Scientist: The surface this nanobody covers is a patch of strands and neighbouring loops, mixing aromatic and charged side chains, on an NF045616 family extracytoplasmic (lipo)protein from Acinetobacter gerneri.

The target is: MNKILLILCLFFLNCSAYAWPNKELFTVVKGENVCVYTQDKNTSPEDKRIYLYMGEIHPNQAYKTSYSKLYTDKTPPIEKKDCIKINQSNFKYNIPYEITLDMERVYSTRICVNKNANAIYLTQVTDGFNC

The starting nanobody is: QVQLVESGGGLVQAGGSLRLSCAASGINFDNVAMGWYRQAPGKERELVAGIRAMSGRTYYADSVKGRFTISRDNAKNTVYLQMNSLKPEDTAVYYCAARRLSIYGKTYWGQGTQVTVSS

The predicted pose of the binder on its target:
Amino acid sequence: MNKILLILCLFFLNCSAYAWPNKELFTVVKGENVCVYTQDKNTSPEDKRIYLYMGEIHPNQAYKTSYSKLYTDKTPPIEKKDCIKINQSNFKYNIPYEITLDMERVYSTRICVNKNANAIYLTQVTDGFNC
Amino acid sequence: QVQLVESGGGLVQAGGSLRLSCAASGINFDNVAMGWYRQAPGKERELVAGIRAMSGRTYYADSVKGRFTISRDNAKNTVYLQMNSLKPEDTAVYYCAARRLSIYGKTYWGQGTQVTVSS
Repeated sequence: MNKILLILCLFFLNCSAYAWPNKELFTVVKGENVCVYTQDKNTSPEDKRIYLYMGEIHPNQAYKTSYSKLYTDKTPPIEKKDCIKINQSNFKYNIPYEITLDMERVYSTRICVNKNANAIYLTQVTDGFNC
Repeated sequence: QVQLVESGGGLVQAGGSLRLSCAASGINFDNVAMGWYRQAPGKERELVAGIRAMSGRTYYADSVKGRFTISRDNAKNTVYLQMNSLKPEDTAVYYCAARRLSIYGKTYWGQGTQVTVSS
């Protein structure tokens, strides 16, 4: 089933950004915050609503949102300077999180947050589940 | 274990209406996008309508815009497809699908329900 859907999307070019809009969400550290942005120039939600949500990723547990926020009058976070900050206190260290931003399109990433003596830092999630 | 169970299919005359339902279990329903796909004999499966998780934003294929309406009831873990002004070309097996809207999301499928529109 998933193979047939992927093939149809490739051949027909009808995979709407609204149906299954899976684009990468970019992250950067700013002080004590993970900050997210899209790099998707010239995009904006028509209704000015931006949903941000995230949850822990565990291989044997159903995904559950642990943090969410609705922005109703926020500059779309296209560039780093306009990124949306998520304070590090919303993350457990060395636990993979999936962060999703829903505006005109949907953007997501998986990261782990850790701290050394001086700063938080981000690591890539391997195999979907490992920091 | 994720289960998606479709209902509401059947035979209807052209111009008529049907309402499909899909009951979900084994997932956190509030956190998944829901979609309806269809597959006619000799054709590829196509996405007909979708509804995002948190935002509730919807998608419709051009062939069904203005005739079909997707909705969800999170209290009942159920997604609906209201199909109005049905045409013979809407004849297909309709499948419910559930997926998180992430580049890592897995799609879960129902078994399908037949919709047949007679002229």

Colleague: Every structure here, like every gain, loss or tie, is a computational estimate rather than a measurement. Numbering runs sequentially along each chain, with no antibody scheme. Each variant is built on the incumbent, the best design so far, and only an improvement replaces it.

Scientist: Binder Ala33 and Arg99 both rest against target Trp20. Would Ala33 to Lys with Arg99 to Tyr be worth keeping?

Colleague: No, predicted binding declines. Lys33 hydrogen-bonds to target Asn22 and the Trp20 backbone, and Tyr99 meets Trp20 and Pro21. But the binder shifts and its Asn31 loses hydrogen bonds to target Thr65, which may outweigh those gains.

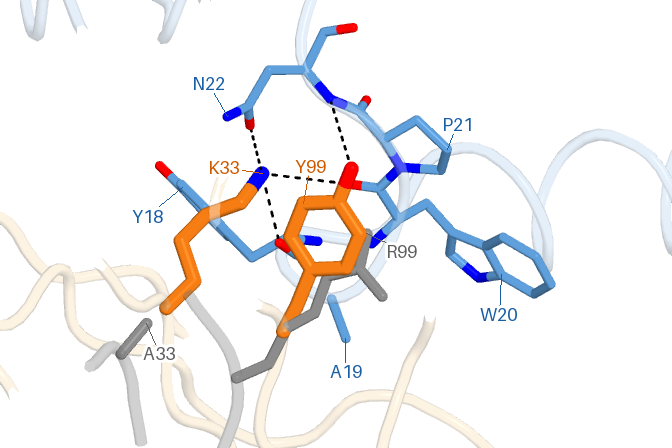
Arg99 to Tyr and Ala33 to Lys near target Trp20, Pro21 and Asn22, with old side chains gray, new ones orange and target residues blue. In every panel, a dashed line is a polar contact in that particular model; the description keeps to bonds found in a majority of the models.

Scientist: Binder Ile103 touches target Asn22 and Lys23, and its backbone bonds to Ser108. Judge Ile103 to Glu with Arg99 to Gln: does binding drop?

Colleague: Yes, it is predicted to drop sharply. Gln99 still meets target Trp20, but Glu103 only grazes target Arg110, and the binder moves. Glutamate apparently finds no salt bridge to repay its desolvation, though either change could be responsible.

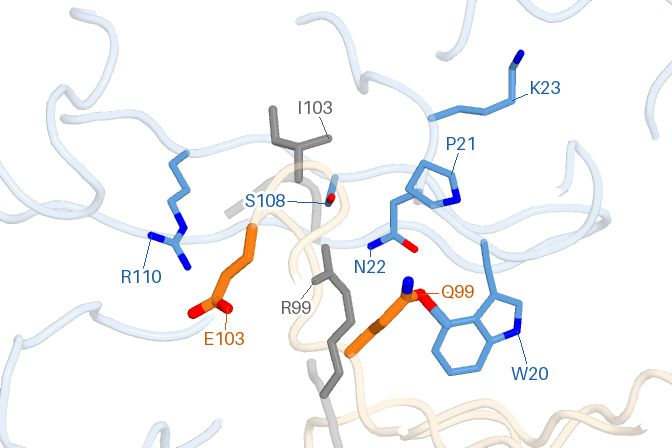
Ile103 to Glu and Arg99 to Gln, with target Trp20, Asn22 and Arg110.

Scientist: Binder Met54 lies against target Tyr53 and Thr65, and binder Leu101 against Trp20 and Val106. How do Met54 to Val and Leu101 to Arg alter recognition?

Colleague: Modelled recognition worsens greatly. Val54 keeps only target Tyr53, and Arg101 loses both of leucine's partners. A charge probably suits that hydrophobic spot poorly, although the shorter valine may contribute.

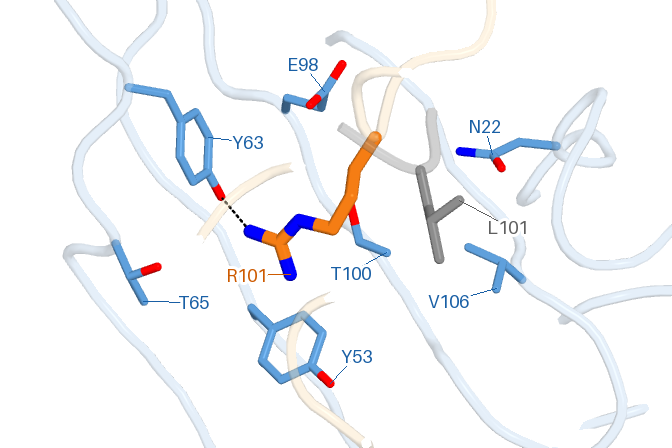
Leu101 to Arg among target Asn22, Tyr53, Thr100 and Val106.

Scientist: Binder Ser55 touches target Tyr51 and hydrogen-bonds to Asp102. Can Ser55 to Tyr with Ile103 to Leu out-bind the incumbent?

Colleague: No, it falls short in the prediction. Tyr55 trades those partners for target Arg49, Ile50, Leu70 and the Tyr71 backbone, while Leu103 keeps only Asn22. The ring may be too large for serine's niche.

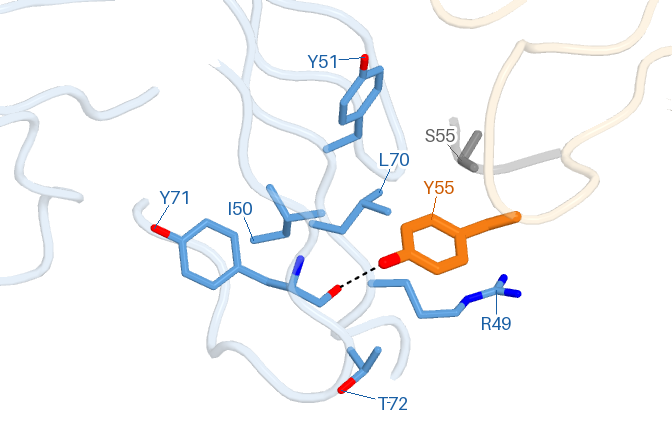
Ser55 to Tyr near target Arg49, Leu70 and Tyr71, with the old binder laid onto the new pose.

Scientist: Binder Tyr59 contacts target Ala19, and binder Tyr104 lies along Thr109 and Arg110. Are Tyr59 to Ile and Tyr104 to Arg worth adopting?

Colleague: No, computed binding declines. Ile59 reaches target Trp20, but Arg104 puts a positive charge beside target Arg110. Repulsion could explain why the binder shifts and sheds hydrogen bonds from its CDR1 loop.

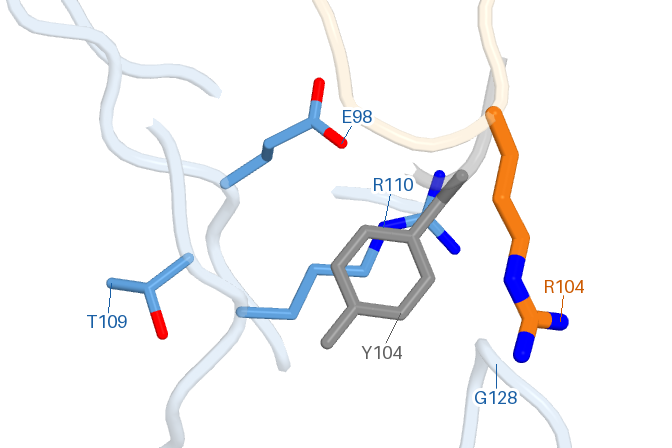
Tyr104 to Arg beside target Thr109 and Arg110.

Scientist: In CDR2, Arg52 forms a salt bridge with target Asp102, touches Val106 and bonds to the Met103 and Glu104 backbones. Does binding drop with Arg52 to His and Ser55 to Gly?

Colleague: Yes, the predicted drop is large, and no reliable placement of the binder emerges. Both original side chains engage target Asp102, so removing them together plausibly dismantles an anchor.

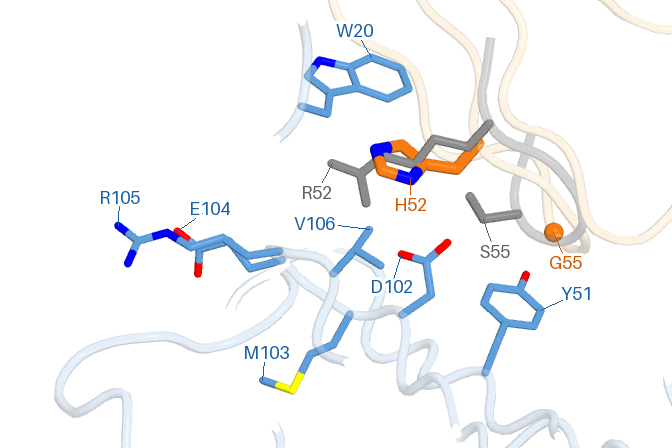
Arg52 to His and Ser55 to Gly, with target Tyr51, Asp102 and Val106.

Scientist: In CDR3, Thr107 has no stable target contact. What does Thr107 to Arg, together with Ile103 to Val beside target Asn22 and Lys23, do to recognition?

Colleague: Predicted recognition worsens. Arg107 finds no lasting partner, and Val103 keeps target Asn22 and Ser108 but loses Lys23. Some CDR1 hydrogen bonds also go, but the contacts offer no clear cause.

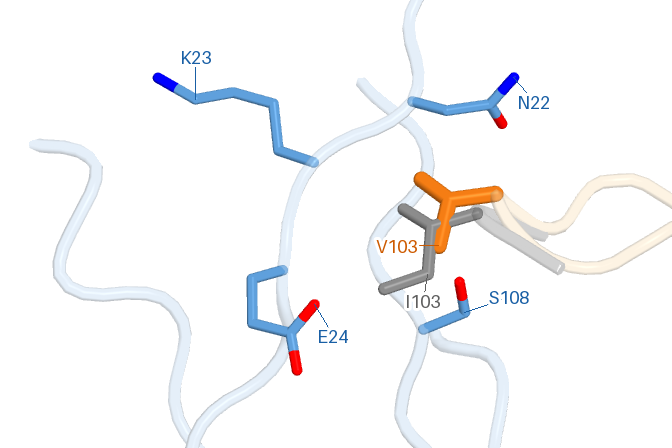
Ile103 to Val near target Asn22, Lys23 and Ser108.

Scientist: In CDR1, Asp30 has no steady partner, while Asn31 touches target Tyr63 and hydrogen-bonds to Thr65. Can Asp30 to Glu with Asn31 to Glu out-bind the incumbent?

Colleague: Yes, it is predicted to, and it becomes the incumbent. Glu31 keeps the hydrogen bonds and lies along target Tyr63, Lys64 and Thr65, while Glu30 stays free. Longer reach and negative charge near a lysine may help, though neither change is tested alone.

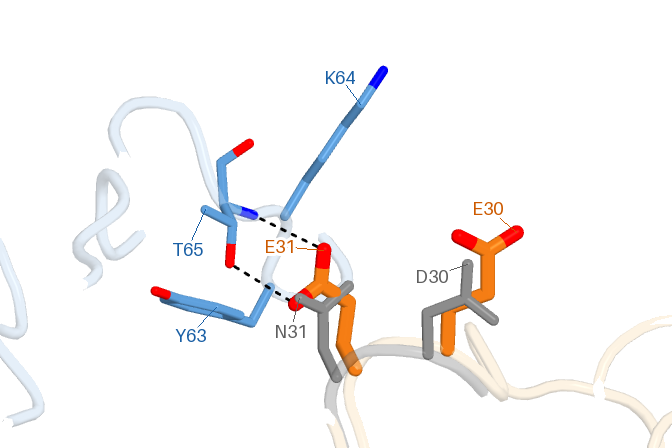
Asn31 to Glu and Asp30 to Glu, with target Tyr63, Lys64 and Thr65.

Scientist: Binder Met54 now touches target Tyr53, and Ile103 meets target Asn22 and Ser108. Would Met54 to His with Ile103 to Pro be worth keeping?

Colleague: Yes, predicted binding improves, so both join the incumbent. His54 contacts target Tyr53 and hydrogen-bonds to Thr65, while Pro103 only brushes Asn22 and Ser108. The binder's framework Tyr37 also bonds to the target's Ala17 backbone. Histidine's polar ring plausibly suits its aromatic and hydroxyl neighbours, and proline may stiffen CDR3.

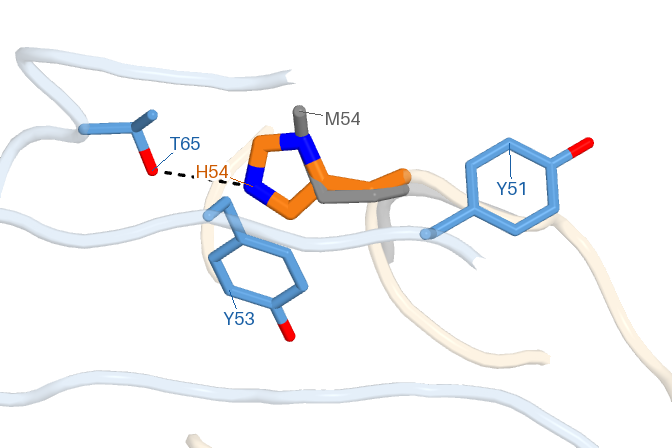
Met54 to His beside target Tyr51, Tyr53 and Thr65.

Scientist: Binder Arg57 shares target Asp102 with Arg52, pairs with Asp47 too, and bonds to nearby target backbone. Judge Arg52 to Phe with Arg57 to Trp: does binding drop?

Colleague: Yes, expected binding falls steeply, and the binder cannot be placed with confidence. Aromatic rings cannot form those salt bridges, which probably leaves the acidic patch unsatisfied.

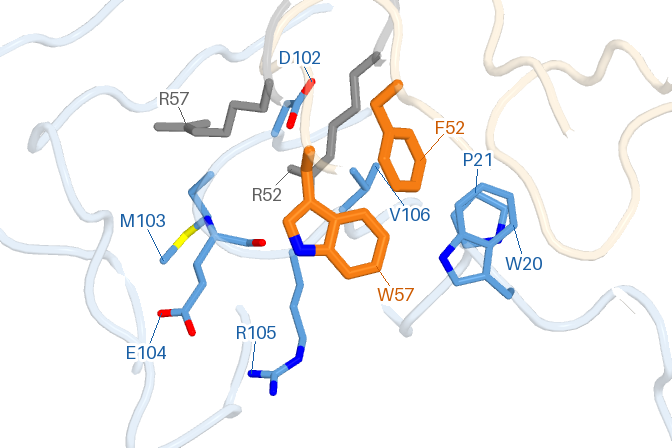
Arg57 to Trp and Arg52 to Phe, with target Trp20, Asp102 and Met103.

Scientist: Binder Asn28 bonds to the target's Tyr63 backbone, and Tyr59 now leans on target Trp20. How do Asn28 to Gly and Tyr59 to Arg alter recognition?

Colleague: Modelled recognition is about the same, so the incumbent stays. Gly28 loses the bond, while Arg59 keeps target Trp20 and bonds to the Ala19 backbone. Either the effects cancel or both are small.

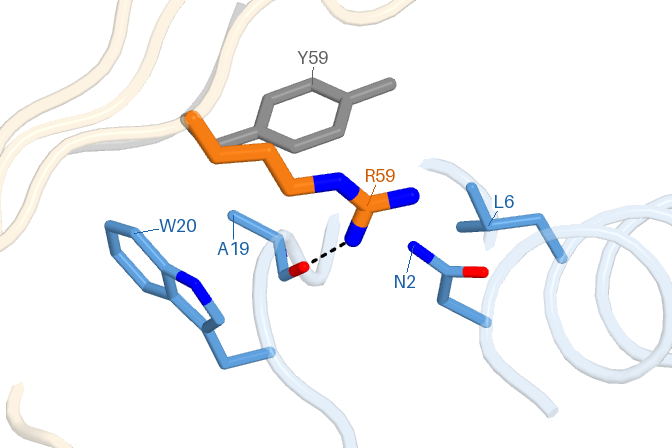
Tyr59 to Arg near target Ala19 and Trp20.

Scientist: Binder Ser102 hydrogen-bonds to target Glu98. Can Ser102 to Ala with Asn28 to Ile out-bind the incumbent?

Colleague: No, it is predicted to fall far short. Ile28 swaps its hydrogen bond for contact with target Ala62 and Lys64, and Ala102 hardly reaches Glu98. Since the Gly28 variant holds up without that bond, I suspect the missing serine hydroxyl or isoleucine's bulk.

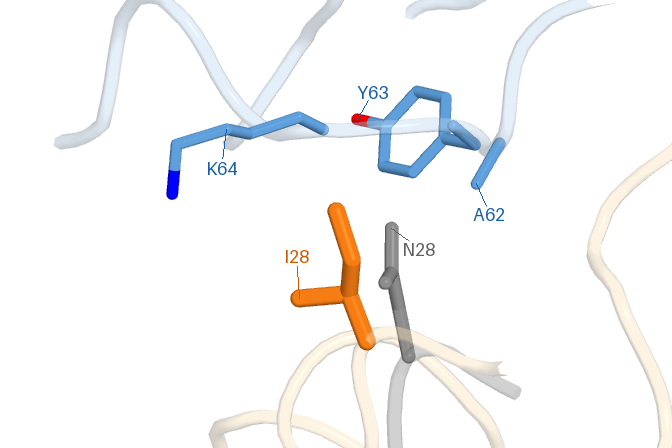
Asn28 to Ile beside target Ala62, Tyr63 and Lys64.

Scientist: Take binder Arg57, between the target's aspartates, and Tyr59, on target Trp20. Are Arg57 to Tyr and Tyr59 to Phe worth adopting?

Colleague: No, computed binding declines. Phe59 touches target Ala19 and Trp20, and Tyr57 hydrogen-bonds to Asp47 and the Arg49 backbone. The lost salt bridges are the likely cost, as a neutral hydroxyl only partly replaces them.

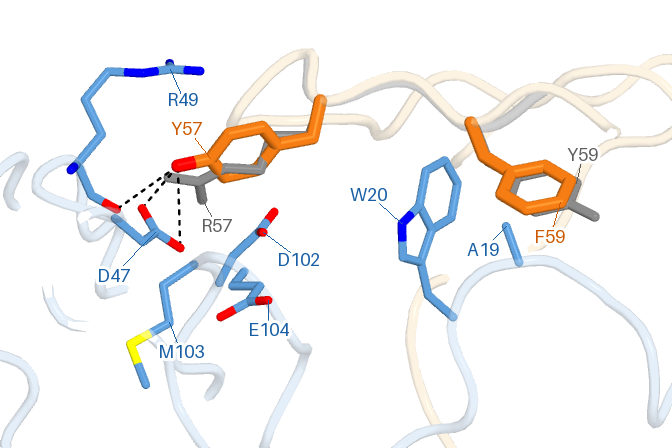
Arg57 to Tyr and Tyr59 to Phe, with target Trp20, Asp47 and Asp102.

Scientist: And Arg52 to Glu with Tyr59 to Gly, at the contacts with target Asp102 and Trp20: does binding drop?

Colleague: Yes, heavily, in the prediction. Glu52 still touches target Val106 but sits near the like-charged Asp102, Gly59 scarcely reaches target Tyr18, and the binder shifts. Turning attraction into repulsion probably hurts, perhaps compounded by losing the ring.

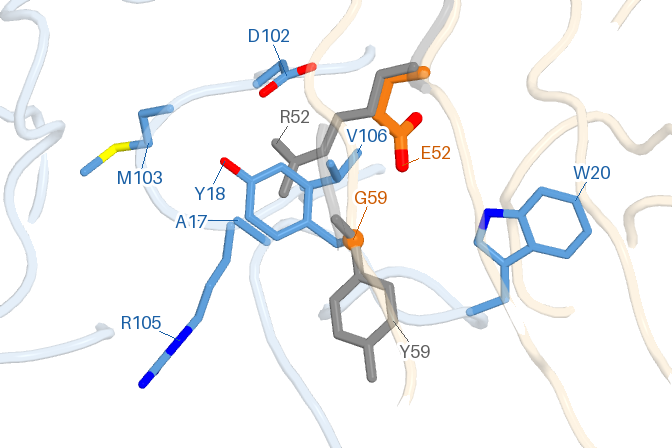
Arg52 to Glu and Tyr59 to Gly, with target Tyr18, Trp20 and Asp102.

Scientist: Binder Ser102 bonds to target Glu98, and Pro103 skims target Asn22 and Ser108. How do Ser102 to Asn and Pro103 to Ser affect recognition?

Colleague: Predicted recognition is essentially unchanged, and the incumbent stays. Asn102 preserves the bond to target Glu98, and Ser103 sits as lightly as proline. That suggests another donor can serve at binder position 102, and that proline's rigidity is dispensable.

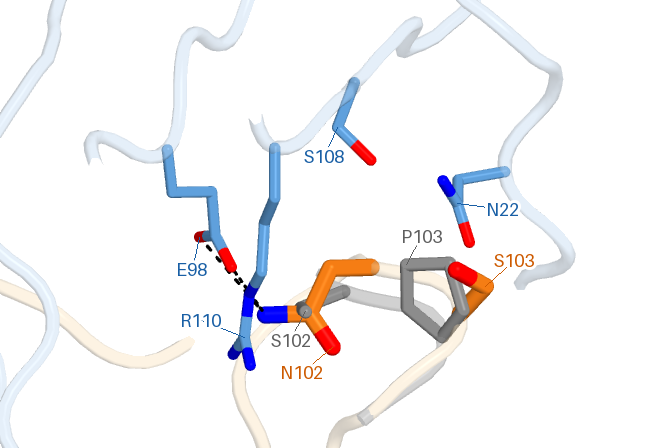
Ser102 to Asn and Pro103 to Ser, with target Asn22, Glu98 and Ser108.

Scientist: Binder Ala53 grazes target Tyr53 and Asp102. Binder Arg100 rests on target Tyr63 and pairs with Glu98, though close to Arg110. Can Ala53 to Phe with Arg100 to Tyr out-bind the incumbent?

Colleague: No, modelled binding is far weaker. Phe53 finds no stable contact, and Tyr100 touches target Tyr63 and Lys64 without the salt bridge. The binder moves and CDR1 loses contacts. Lost charge, added bulk or both could be responsible.

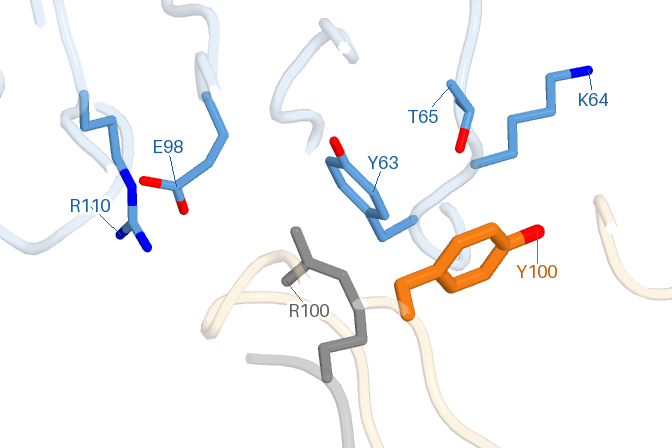
Arg100 to Tyr among target Tyr63, Lys64, Glu98 and Arg110.

Scientist: Would Arg100 to Lys, at that same salt bridge, be worth keeping alongside Pro103 to Tyr, by target Asn22 and Ser108?

Colleague: No, predicted binding declines. Lys100 retains target Tyr63 and Glu98, Tyr103 makes only glancing contact, and binder Tyr37 loses its bond to target Ala17. The contacts explain little, though arginine's broad tip may fit better, or tyrosine may disturb the loop.

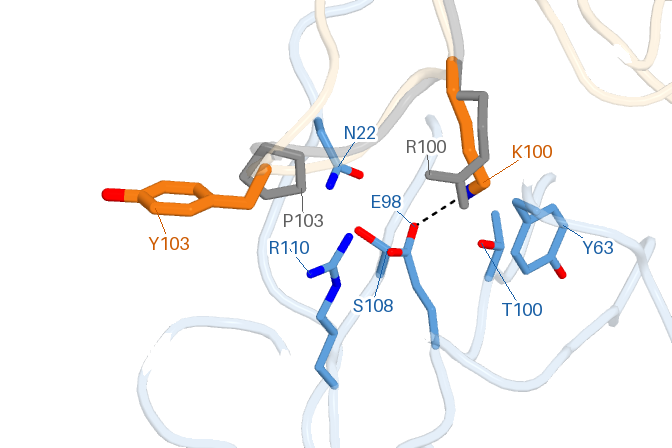
Arg100 to Lys and Pro103 to Tyr, with target Asn22, Tyr63 and Glu98.

Scientist: Which design comes out best overall?

Colleague: The one carrying Asp30 to Glu, Asn31 to Glu, Met54 to His and Ile103 to Pro. It is predicted to bind far better than the start, with a confidently modelled interface.

Its sequence is: QVQLVESGGGLVQAGGSLRLSCAASGINFEEVAMGWYRQAPGKERELVAGIRAHSGRTYYADSVKGRFTISRDNAKNTVYLQMNSLKPEDTAVYYCAARRLSPYGKTYWGQGTQVTVSS

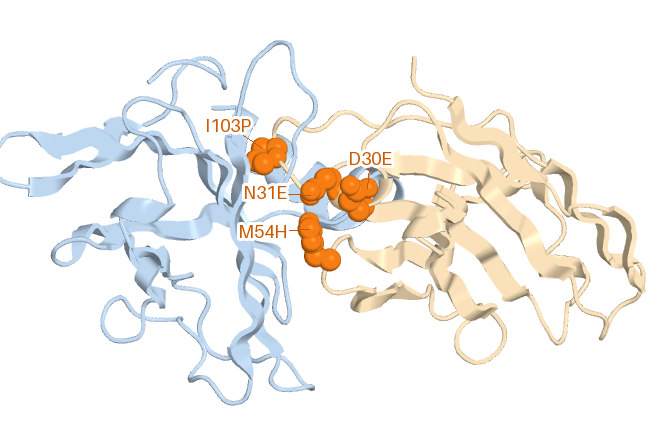
The whole final complex, with the target pale blue, the binder pale orange and the side chains that differ from the start as orange spheres.

Scientist: So what does this target want from a binder?

Colleague: The changes come in pairs, so individual roles are inferred. The predictions favor arginines at binder positions 52 and 57, facing the target's Asp47 and Asp102 patch and its exposed backbone, supported by a small, polar Ser55. In CDR3 they favor Arg100 and a hydrogen-bond donor at 102 for target Glu98, hydrophobic Leu101 against target Trp20 and Val106, and Tyr104 along target Arg110. The improved variants add Glu31 and His54, both bonding to target Thr65.

Binder positions 28, 59 and 103 allow some substitutions, though many variants there fare worse. The predictions disfavor neutralising or reversing the charges facing the target's acids, putting positive charge at binder 101 or 104, and placing large rings at binder 53 or 55.